A phenylalanine set among aliphatic and acidic side chains marks a helical face of the target, a polymerase nucleotidyl transferase domain-containing protein from Desulfurobacteriaceae. The binder is a 120-residue nanobody, numbered sequentially rather than by an antibody scheme. All structures and binding changes described here are computed, not measured.

Target sequence: MGTTGKQSYKTAKSLSEIVNLLLKHKEKLRKEYGVKHLKIFGSYARNEQKEDSDLDILVSLSGKIDLLGFVDLKFYLEEITGLPVDLVSDKGMSPFLKPYIEKHIVEVF

Starting binder: EVQLAESGGGLVEPGGSLRLSCAASGRFFGSKANGWGRQAPGKQRELVATIINKSSTLYVDSVKGRFTISRDNAKNTVYLQMNSLKPEDTAVYYCNAYNRITPNNRLTSWGQGTQVTVSS

Candidate 1 makes K54→D in CDR2 of the starting binder, which has no reliable pose from which to read contacts. Introduced into this binder, the mutation is a predicted improvement, and the candidate becomes the current lead. D54 touches no target residue consistently, so contacts do not explain the gain.

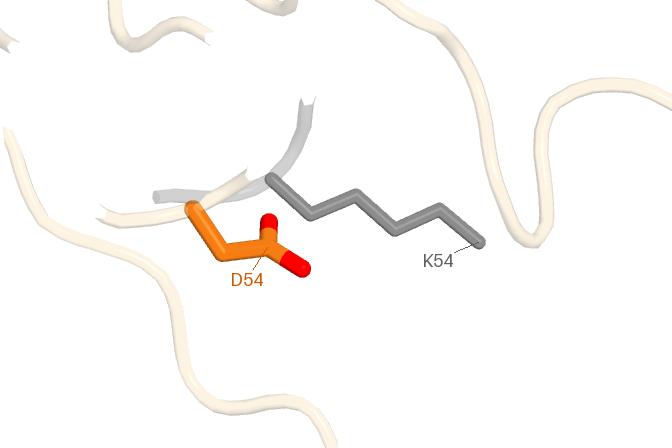
Close-up of K54→D, with the old side chain gray and the new one orange; target residues, blue elsewhere, are too distant to be drawn. The close-ups each come from a single predicted structure, whose polar contacts are dashed; the text follows the consensus of the predictions, so the two can differ.

Candidate 2 combines S56→L in CDR2 with N104→Y in CDR3. S56 has no stable contact, and N104 grazes target K28 and E79. Following these mutations, the target is predicted to be bound far worse than by the current lead. No reliable pose emerges, and either larger side chain could be responsible.

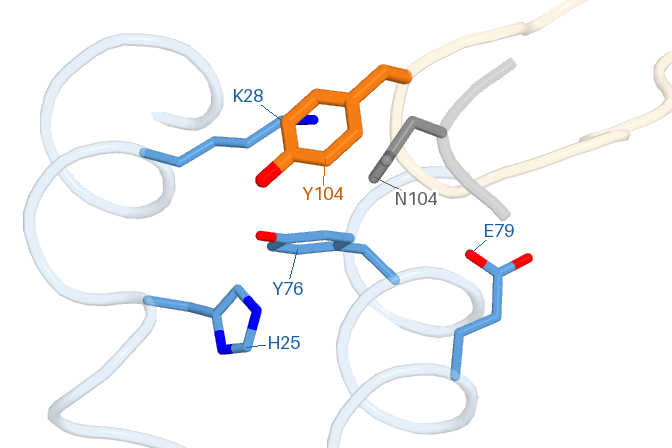
N104→Y with target H25, K28, Y76 and E79.

Candidate 3 pairs S55→G in CDR2 with Y98→F in CDR3. S55 makes no lasting contact, while Y98 lies against target D72 and F75 and hydrogen-bonds to D72. The pair renders the modelled binder stickier, and both are kept. G55 remains out of contact. F98 loses the hydrogen bond but extends its packing to target L68 and V71, while binder I52 meets V71 and binder R100 hydrogen-bonds to target Y33. A ring without a hydroxyl may suit this nonpolar patch, though G55 could also contribute.

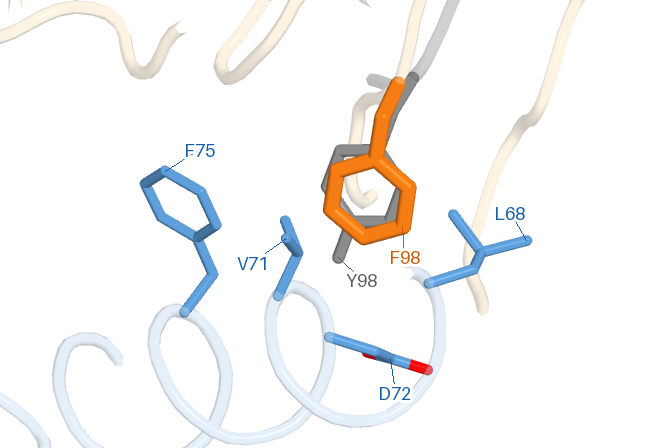
Y98→F with target L68, V71, D72 and F75.

Candidate 4 carries I52→L and P103→L. I52 rests on target V71 and F75, and P103 only brushes target K28, Y76 and E79. Together the mutations are a predicted gain for binding and join the current lead. L52 adds target K74, and L103 packs against Y76, E79 and I80, plausibly covering surface that proline cannot reach. Binder R106 gains a salt bridge to target E32, while F98 loses L68 and R100 loses its bridge to E79.

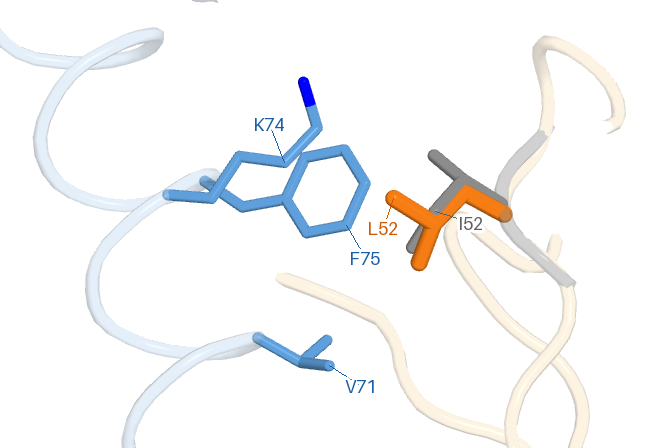
I52→L with target V71, K74 and F75.

Candidate 5 combines K32→I in CDR1 with N104→Y. Binder K32 leans on target F75, and N104 now hydrogen-bonds to target K28. Afterwards, the target is expected to be bound much more weakly than by the current lead, with no dependable pose. Y104 has accompanied both losses so far, making it suspect, but it is never tested alone.

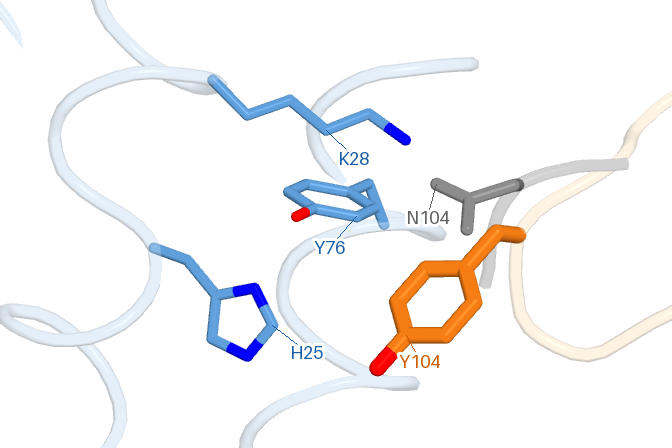
N104→Y with target H25, K28 and Y76.

Candidate 6 makes Y59→L and F98→L. Y59 skims target L67, whereas F98 covers V71, D72 and F75. These mutations leave the binder far less sticky in the prediction. L59 has no stable contact, and L98 retains only F75. Binder I101 gains F75 and the L103 backbone hydrogen-bonds to target K28, but N53 leaves F75 and R100 loses its bonds to target Y33 and D72. Leucine probably fills the space at 98 less well than a ring.

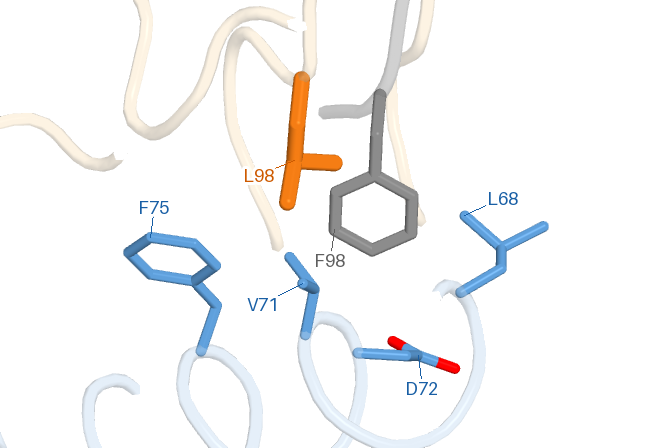
F98→L with target L68, V71, D72 and F75.

Candidate 7 changes only A33→M, in CDR1, where the alanine lightly touches target V71 and F75. In this binder, the mutation is a large predicted setback and leaves no reliable pose. There is likely too little room for methionine.

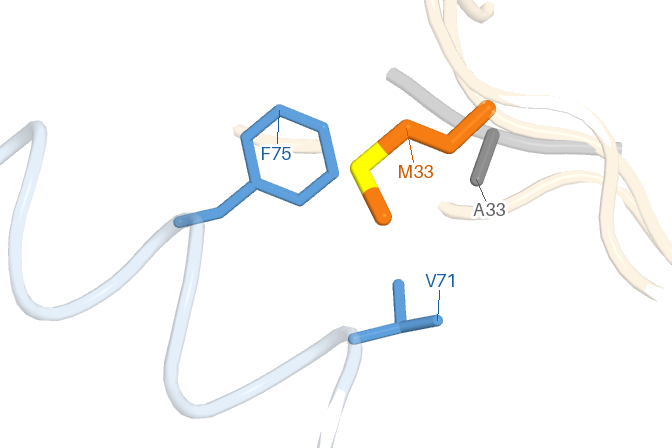
A33→M laid onto the earlier design's pose, with target V71 and F75.

Candidate 8 combines K32→F, F98→M and L103→N. Binder K32 and F98 both meet target F75, F98 also meets V71 and D72, and L103 contacts Y76, E79 and I80. Following these mutations, predicted binding falls far below that of the current lead. The pose is uncertain; thinning the nonpolar packing at both 98 and 103 is a plausible cause.

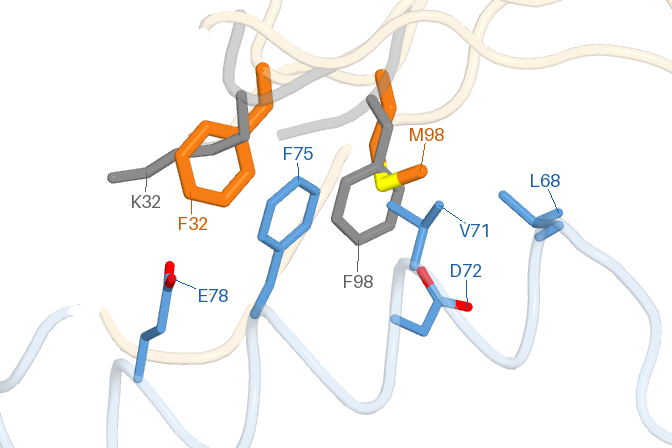
F98→M and K32→F with target L68, V71, D72, F75 and E78.

Candidate 9 carries K32→E, A33→L and R100→P. Binder K32 and A33 adjoin target F75, and R100 hydrogen-bonds to target Y33, pairs with D72 and lies across F75 and Y76. The set makes the modelled binder much less sticky, without a settled pose. Proline cannot supply arginine's polar bonds and leucine may crowd position 33, but the effects cannot be separated.

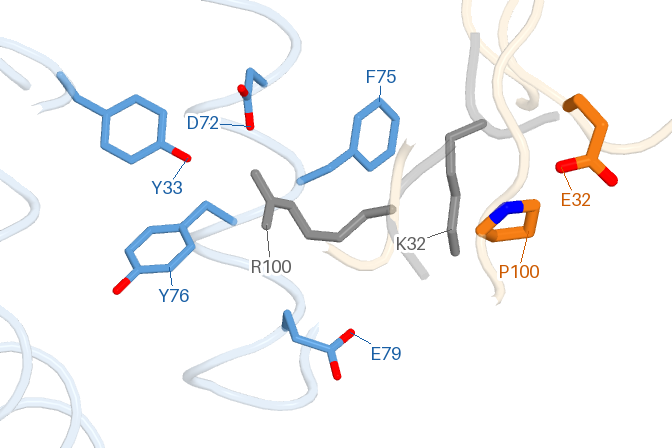
R100→P and K32→E laid onto the earlier design's pose, with target Y33, D72, F75, Y76 and E79.

Candidate 10 makes L52→N and L58→V in CDR2. L52 sits against target V71, K74 and F75, and L58 against L67 and F70. The pair is a major predicted setback for binding, and no trustworthy pose remains. A polar amide and a shorter valine would presumably cover this hydrophobic surface poorly.

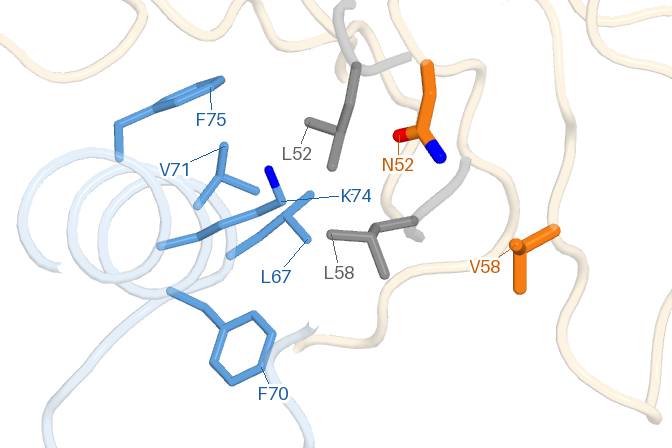
L52→N and L58→V with target L67, F70, V71, K74 and F75.

Candidate 11 makes T108→N alone, at a CDR3 position that grazes target L68. With it, the target is predicted to be bound far worse than by the current lead. N108 still grazes L68 and binder A33 gains F75, but binder T50, N53 and L58 lose their packing on target L67, F75 and F70, respectively. The binder may be seated differently, for reasons the local contact does not reveal.

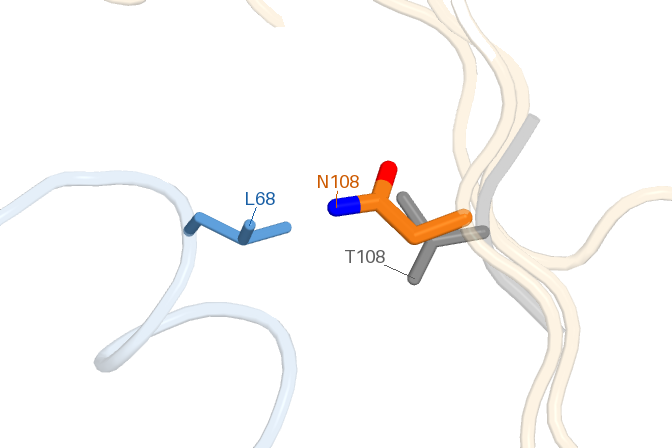
T108→N with target L68.

Candidate 12 combines N99→Q, T102→N and T108→N. N99 and T102 lack stable contacts, and T108 brushes target L68. The combination renders the binder stickier in the prediction and becomes the current lead. Q99 stays out of contact, while N102 and N108 just reach target E79 and L68. Target F75 exchanges binder K32, L52 and N53 for S31 and A33, and S31 hydrogen-bonds to target E78. Since T108→N is unfavorable alone, the gain seems to depend on one or both accompanying mutations, perhaps through loop shape.

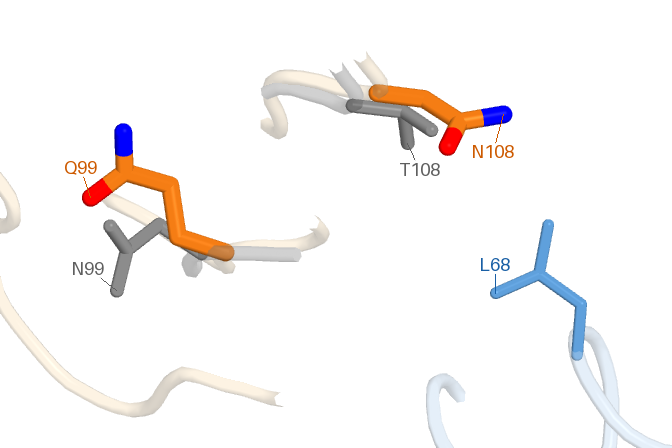
T108→N and N99→Q with target L68.

Candidate 13 makes K32→Y, where the binder's lysine now only skims target F75. Introduced here, the mutation is predicted to be roughly neutral and is not retained. Y32 makes the same light contact, and binder L52 trades target V71 for F75. The position appears peripheral in this pose.

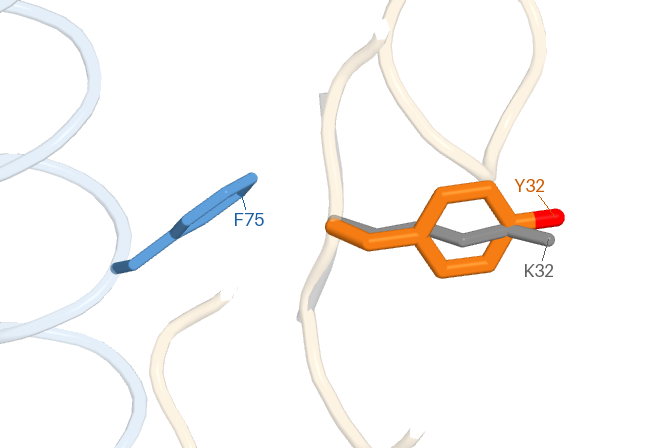
K32→Y with target F75.

Candidate 14 pairs K32→Y with N102→Y, replacing residues that lightly touch target F75 and E79, respectively. Following both, the target is expected to be bound worse than by the current lead. Y32 still skims F75, but Y102 has no stable contact. Binder R100 and N104 gain bonds to target E79 and K28, while S31 loses E78 and L103 loses I80. Because K32→Y is neutral alone, the loss points to Y102, which may displace the loop.

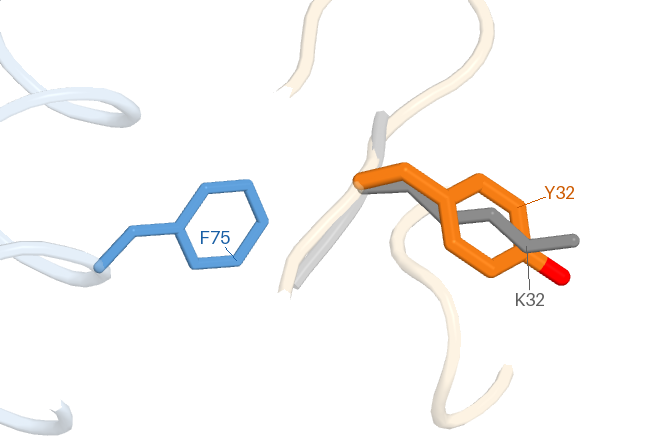
K32→Y with target F75.

Candidate 15 carries S31→F, R100→W and R106→M. S31 contacts target F75 and E78, and both arginines form salt bridges with target D72. R100 also bonds to target Y33 and packs along F75, Y76 and E79, though near the like-charged K28. The mutations make the computed binder far less sticky, with no reliable pose. Nonpolar replacements likely leave D72 and E78 without suitable partners.

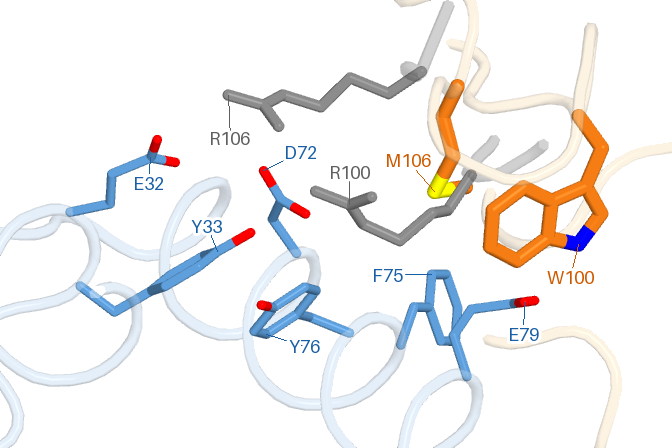
R100→W and R106→M laid onto the earlier design's pose, with target E32, Y33, D72, F75, Y76 and E79.

Candidate 16 makes F98→M and N108→D. F98 packs against target L68, D72 and F75, and N108 grazes L68. The pair is a large predicted setback, leaving the pose unresolved. Methionine lacks the flat ring, and aspartate may be unwelcome beside a leucine, but neither is tested alone.

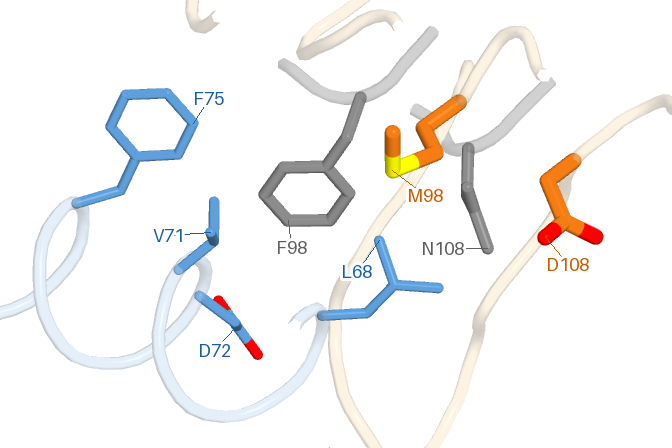
F98→M and N108→D with target L68, V71, D72 and F75.

Candidate 12 is the best overall, with a confidently modelled interface and far better predicted binding than the start. It carries I52→L, K54→D, S55→G, Y98→F, N99→Q, T102→N, P103→L and T108→N.

Final binder: EVQLAESGGGLVEPGGSLRLSCAASGRFFGSKANGWGRQAPGKQRELVATILNDGSTLYVDSVKGRFTISRDNAKNTVYLQMNSLKPEDTAVYYCNAFQRINLNNRLNSWGQGTQVTVSS

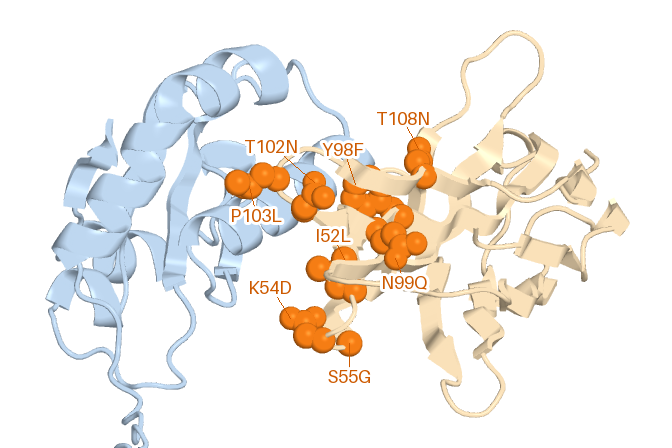
The whole final complex, with the target pale blue, the binder pale orange and side chains that differ from the start as orange spheres.

The predictions favor a binder that surrounds target F75 and covers the nonpolar surface on either side. They favor phenylalanine at binder position 98, against target L68, D72 and F75, with small S31 and A33 beside F75 and the serine bonding to E78. Binder L52 covers target V71 and K74, and L103 covers Y76, E79 and I80. Binder T50, L58 and framework L47 and V60 gather around target L67. Arginines at 100 and 106 complement target D72, with R100 also bonding to target Y33.

The predictions disfavor bulk at binder position 33, tyrosine at 102, and N108 without its accompanying loop mutations. On weaker evidence from combined mutations, they also disfavor tyrosine at 104, losing the ring at 98, removing the arginines, and polar or shorter replacements for the leucines at 52, 58 and 103.